Reshaping a minibinder against an HxlR-type protein

The surface this binder covers combines nonpolar side chains and positive charges on helices and strands with a loop rich in proline. It belongs to a bacterial HTH hxlR-type domain-containing protein, and the binder is a helical minibinder of 92 residues. All structures and binding effects here are computed, not measured.

Target sequence: MTNVTRKTPRIPEGGAVREVLDRIGDKWSLLVIGTLRDGPMRFGALEAAVEGISQRMLTLTLKHLVVDGLVDRTAYAEVPPRVEYELTELGRTLLPLVISLAQWAMAHREEINANRTSR

Starting binder: MKKEKEERLEELKKELEKLSDEFFKEKKEIYKEDFEEDPDLREWVLETIYDMAWDHGSDYLKKKGLSEEEIEEVLYEIYKEYEEKWKKYIEE

Folding the sequences together gives this model.
Amino acid sequence: MTNVTRKTPRIPEGGAVREVLDRIGDKWSLLVIGTLRDGPMRFGALEAAVEGISQRMLTLTLKHLVVDGLVDRTAYAEVPPRVEYELTELGRTLLPLVISLAQWAMAHREEINANRTSR
Amino acid sequence: MKKEKEERLEELKKELEKLSDEFFKEKKEIYKEDFEEDPDLREWVLETIYDMAWDHGSDYLKKKGLSEEEIEEVLYEIYKEYEEKWKKYIEE
């Protein structure tokens, strides 16, 4: 009787997961995605809503998210052009994960901080 | 009445033009190196600058008691007069 086959699942392939996380796993990308949960926003509103982000970092973050298909950028034909940012269908699939991460962080922040300073 | 309103609007326009120029120069310097690495970023930043300048100008004029129609008229004139200037600054 052979029992050498182990079927213990591993964490998903590091290469594929790492590639995605390298693109969207930074705090600014996740915060921008979470901020867009309620619909389209203009740049100034995003900058005000994402505490601590610089204008340069928000611009670069939005461009990366648009290039990756997580955010849509719409420039309306007005004078001057009005530009809005909105999650794509793909980007919205990330919202439950971002919200769950934020909730976990809020619930455990004090314990994490206490462990850091006591260790 | 009309003359006093036109003089007040012209003074506000001049102040907004100065604030807009300072705003634009600041943004160009912030993105200076990024523009070299990603030339497409220039168009993104230009549109962002216009959007933000419009919002700040609208808020400023609203505080000065202008109606929404007067605000759009003043901002439209500034945009038309300065559109090519700001585009050239970003593209340099």
């Amino acid at each position: 009787m052979t029992n050498v086959t182990r079927k213990t699942p591993r964490i998903p392939e590091g290469g594929a997961v790492r590639e995605v996380l390298d693109r969207i796993g930074d705090k600014w990308s996740l915060l921008v995605i979470g901020t867009l949960r309620d619909g389209p926003m203009r740049f100034g509103a995003l900058e005000a809503a994402v505490e601590g982000i610089s204008q340069r970092m928000l611009t670069l973050t939005l461009k990366h998210l648009v290039v990756d298909g997580l955010v849509d950028r719409t420039a309306y034909a007005e004078v001057p052009p009005r530009v809005e940012y909105e999650l794509t269908e793909l980007g919205r699939t990330l919202l439950p994960l971002v919200i769950s991460l934020a909730q976990w962080a809020m619930a455990h922040r004090e314990e994490i901080n206490a462990n850091r300073t006591s260790r | 009445m009309k003359k006093e309103k036109e003089e007040r609007l012209e003074e506000l326009k001049k102040e907004l033009e100065k604030l807009s120029d300072e705003f634009f120069k600041e943004k160009k310097e912030i993105y200076k190196e990024d523009f070299e690495e990603d030339p497409d970023l220039r168009e993104w930043v230009l549109e962002t600058i216009y959007d933000m300048a419009w919002d700040h100008g609208s808020d400023y004029l609203k505080k000065k008691g202008l109606s929404e129609e007067e605000i759009e008229e003043v901002l439209y004139e500034i945009y038309k007069e300065y559109e090519e200037k700001w585009k050239k600054y970003i593209e340099e």

Each trial alters the incumbent, meaning the best design so far, and is compared with it. Changes are always made in the binder.

What happens with D to I at position 55? Predicted binding is essentially unchanged, and the starting design remains the incumbent. On the binder's second helix, D55 forms a salt bridge with target R42, whereas isoleucine rests against target G44. The new packing may offset the lost charge pair.

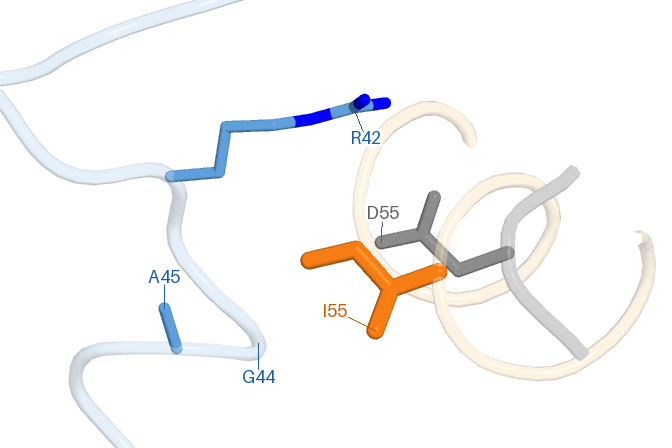
D to I at position 55, with the old side chain gray, the new one orange and target R42, G44 and A45 blue. Here and below, any dashes link polar atoms that lie close in one sampled model; the text goes by what most predictions agree on, which may be fewer bonds.

How does K to R at position 27 fare? The modelled interaction stays about as strong, so the change is not kept. Both side chains reach from the first helix to hydrogen bond with target Q55, though only lysine also packs against it. Preserving the bond and the charge seems to be enough.

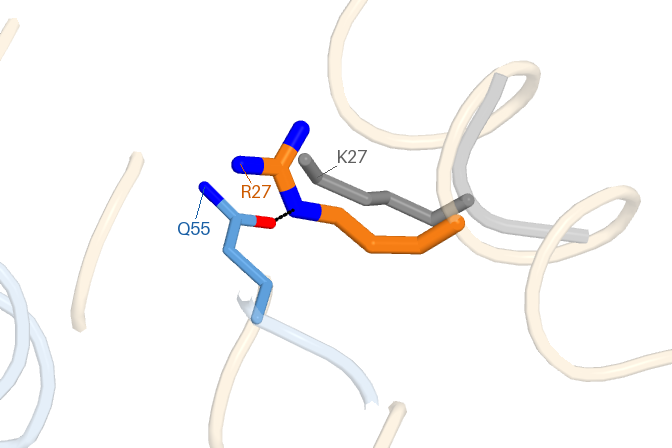
K to R at position 27, beside target Q55.

What does Y to F at position 31 do? It is predicted to impair binding and is dropped. Y31, on the first helix, lies against target R56 and T59 and hydrogen bonds to T59 and the backbone of Q55. Phenylalanine keeps the packing but lacks the hydroxyl for those bonds. Their loss probably outweighs a new contact between binder W54 and target R42.

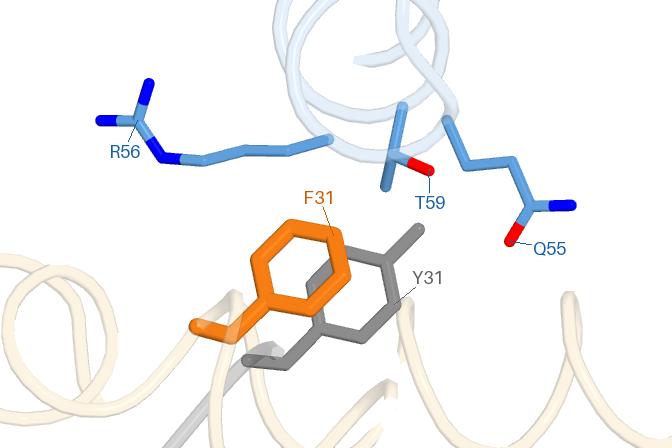
Y to F at position 31, with target Q55, R56 and T59.

What if Y to N at position 31 comes with W to Q at position 44? The design is far less likely to bind, by the model, and the incumbent stands. W44, on the second helix, spreads across target L62, K63, V66 and R73. With both aromatic side chains replaced by smaller amides, the binder cannot be placed reliably. Lost packing is a plausible cause, but neither change is tested alone.

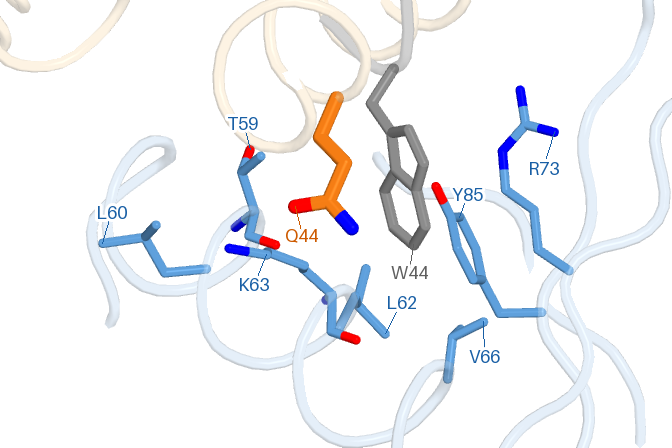
W to Q at position 44, with target residues including L62, K63, V66 and R73.

What follows from V to S at position 45 together with D to N at position 51? Predicted binding is greatly reduced, and neither is kept. On the second helix, V45 only grazes target T59, while D51 pairs with target R42. The changes make one site polar and remove the charge from the other. The resulting binding arrangement is uncertain, and this trial cannot separate their effects.

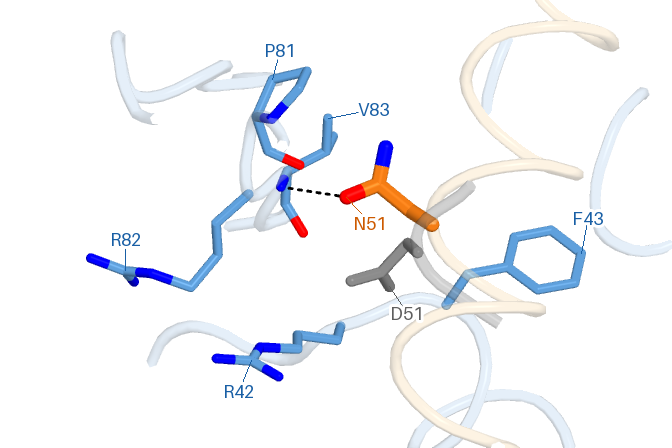
D to N at position 51, with target residues including R42, F43 and V83.

And V to A at position 45 alone? The modelled interaction gets much weaker, so valine stays. The binder again has no dependable placement, which valine's faint contact with target T59 does not explain. Perhaps V45 supports the binder's own helix packing, which could also account for the preceding result.

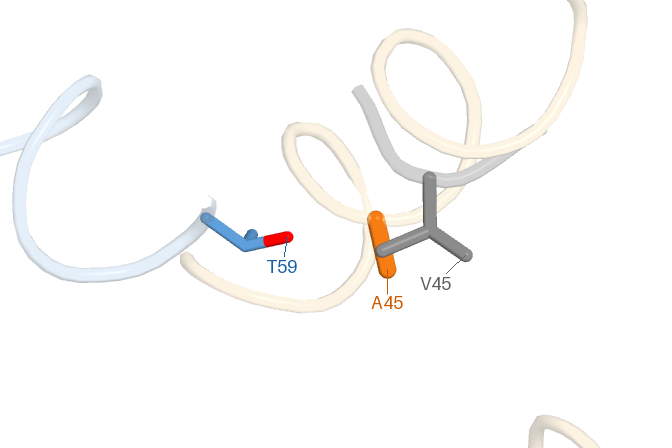
V to A at position 45, near target T59.

What is the effect of L to A at position 41? Predicted binding is reduced, and the change is set aside. L41, early in the second helix, leans on target L60, while alanine makes no lasting contact, probably because it is too short. Farther away, binder Y79 also loses touch with target P81.

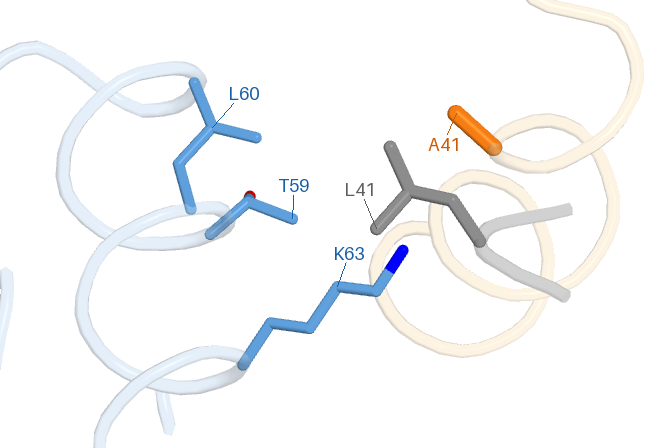
L to A at position 41, with target T59, L60 and K63.

How about D to S at position 38 plus Y to L at position 79? The pair is predicted to impair binding and is not retained. D38, in a binder loop, forms a salt bridge with target K63, and Y79, on the third helix, covers target V79, P80 and P81. Neither replacement engages the target consistently. Binder L41 now meets target K63 and binder E72 meets target V79, apparently without making up the loss. Either change could be responsible.

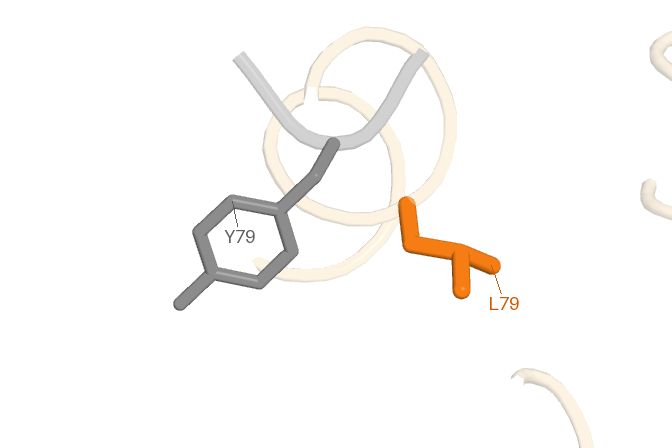
Y to L at position 79, with the old binder laid onto the new pose and no target residue near enough to draw.

What comes of Y to L at both positions 31 and 76? By the model, the design is much less likely to bind, and both tyrosines stay. Leucine cannot supply the hydrogen bonds of Y31, and it lacks the ring that Y76, on the third helix, sets against target V79. No trustworthy arrangement emerges. The phenylalanine trial makes position 31 a suspect, but the share of position 76 is unknown.

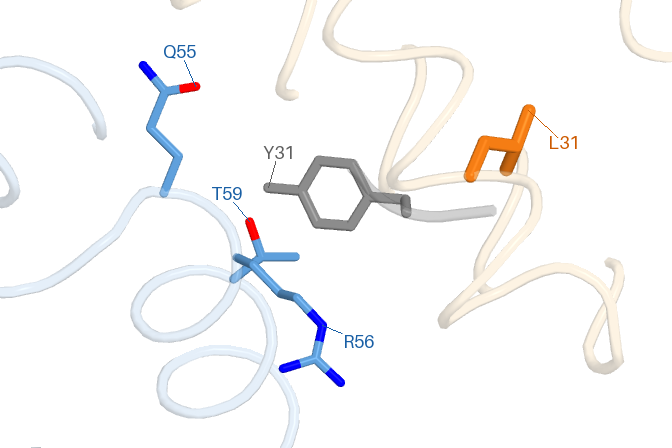
Y to L at position 31, with target Q55, R56 and T59.

What happens when L to Y at position 41 joins W to F at position 54? Predicted binding is improved, and this design becomes the incumbent. Where leucine touches target L60, Y41 spans T59, L60 and K63. Along the same helix, F54 sits on target P80 and P81 instead of V79 and P80. Binder D51 gains packing and a backbone hydrogen bond with target V83, and binder D55 packs against target R42, although W44 loses target L62. Aromatic faces suit both prolines and the hydrocarbon stem of lysine, so either change, or both, may help.

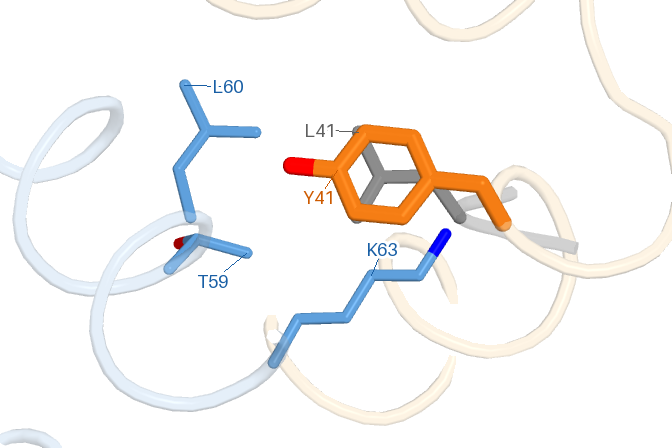
L to Y at position 41, with target T59, L60 and K63.

How does this incumbent respond to T to P at position 48 with M to W at position 52? The modelled interaction gets far weaker, and both changes are discarded. T48 and M52 press against target F43 from the second helix, whereas the variant's placement is uncertain. Proline may disrupt the helix, and tryptophan may crowd the site.

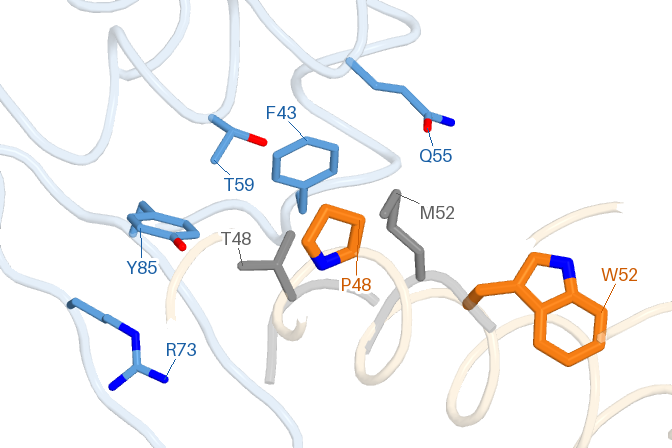
T to P at position 48 and M to W at position 52, with target residues including F43, Q55 and T59.

What does D to A at position 51 do? It is predicted to improve binding and is carried forward alongside Y41 and F54. Alanine gives up the salt bridge to target R42 and the hydrogen bond to the V83 backbone, but still packs against V83. Elsewhere, binder I30 meets target R56, binder D40 pairs with target K63, and binder W44 hydrogen bonds to the backbone of target T59. A small, helix-favoring residue may let the surfaces settle together without the cost of stripping water from a charge.

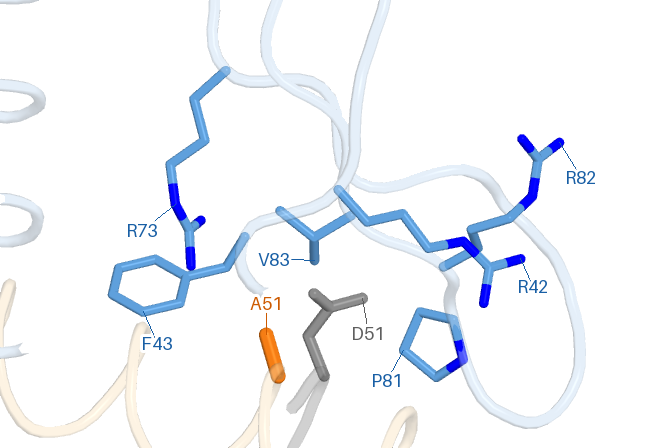
D to A at position 51, with target residues including R42, F43 and V83.

What about M to D at position 52? Predicted binding is sharply reduced, so methionine remains. Aspartate still touches target F43, but a carboxylate is probably a poor partner for that nonpolar ring. Binder D40 also loses its salt bridge to target K63, and W44 its contact with target Y85.

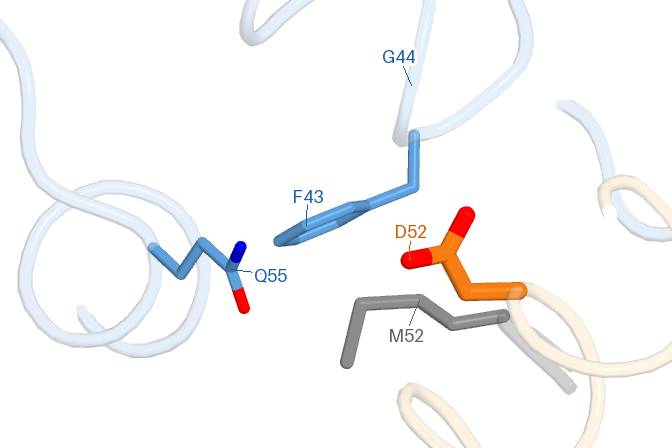
M to D at position 52, with target F43, G44 and Q55.

What if E to K at position 10 accompanies M to D at position 52? This design is also far less likely to bind, by the model, and is rejected. Position 10, on the first helix, has no stable target contact with either residue, while D52 merely brushes target F43 and G44. The same D40 and W44 contacts disappear, though binder D34 gains packing against target R56. Given the preceding trial, aspartate is the likely cause.

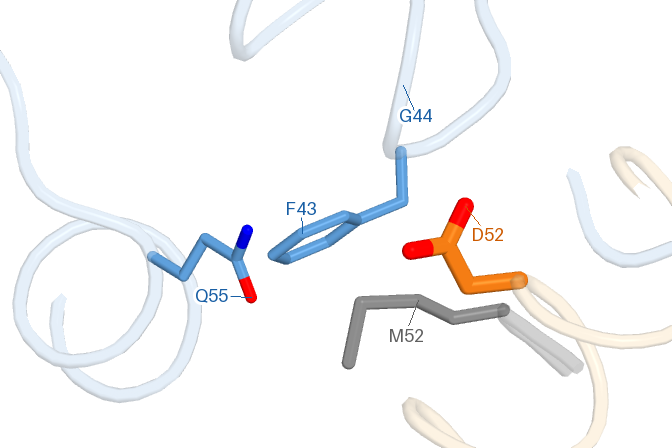
M to D at position 52 in the paired variant, beside target F43, G44 and Q55.

How does I to F at position 30 turn out? It is predicted to impair binding severely, and the incumbent holds. I30 lies against target R56 from the first helix, but with phenylalanine there is no convincing placement of the binder. The larger, rigid ring may not fit the space available.

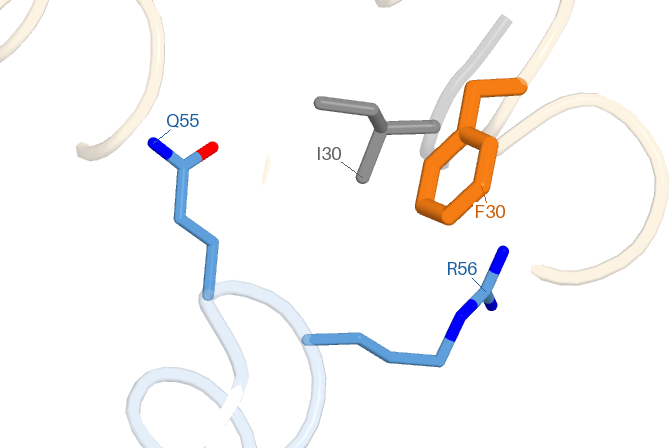
I to F at position 30, near target Q55 and R56.

What results from E to I at position 72? Predicted binding is about the same, and the change is not adopted. E72, on the third helix, touches target P80 but sits near the like charge of target E78. Isoleucine removes that repulsion and rests on target V79 instead, while binder E33 gains a salt bridge with target R56. These gains may simply balance the lost proline contact.

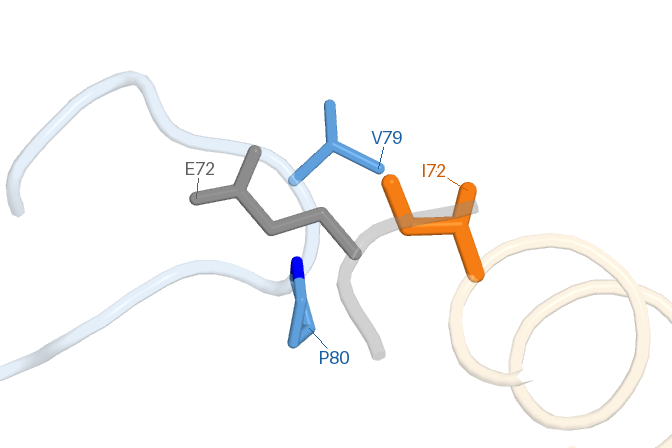
E to I at position 72, with target V79 and P80.

The best design overall carries L to Y at position 41, D to A at position 51 and W to F at position 54. Its predicted binding is much improved over the start, and its interface is modelled with confidence.

Final binder: MKKEKEERLEELKKELEKLSDEFFKEKKEIYKEDFEEDPDYREWVLETIYAMAFDHGSDYLKKKGLSEEEIEEVLYEIYKEYEEKWKKYIEE

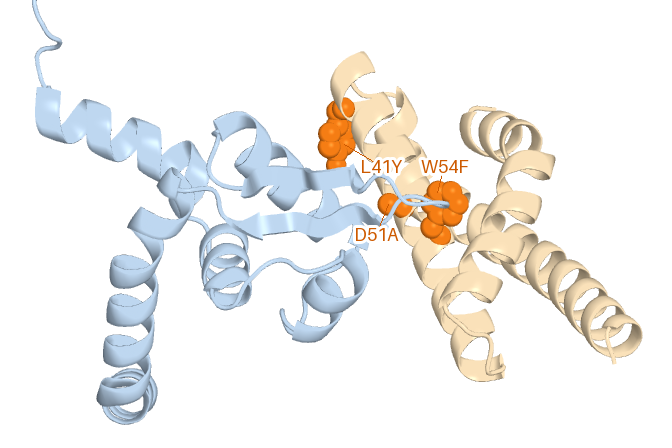
The whole final complex, with the target pale blue, the binder pale orange and side chains that differ from the start as orange spheres.

Against this target, the predictions favor a largely nonpolar face on the binder's second helix. W44 spreads over the patch around target K63 and V66, T48 and M52 meet target F43, and a small, uncharged A51 rests on target V83. Y41 and F54, favored as a pair, put rings against target L60 and K63 and against the loop prolines, respectively. On the first helix, position 31 is best served by tyrosine with its hydrogen-bonding hydroxyl, and position 30 by isoleucine over phenylalanine. Binder D34, D40, E47 and D55 complement target R56, K63, R73 and R42, though not every salt bridge is needed.

The predictions argue against a negative charge at position 52, a bulky ring at 30, and trimming 41 or 45 to alanine, even though V45 hardly reaches the target. Proline at 48 and glutamine at 44 also deserve caution, although each is tested only alongside another change.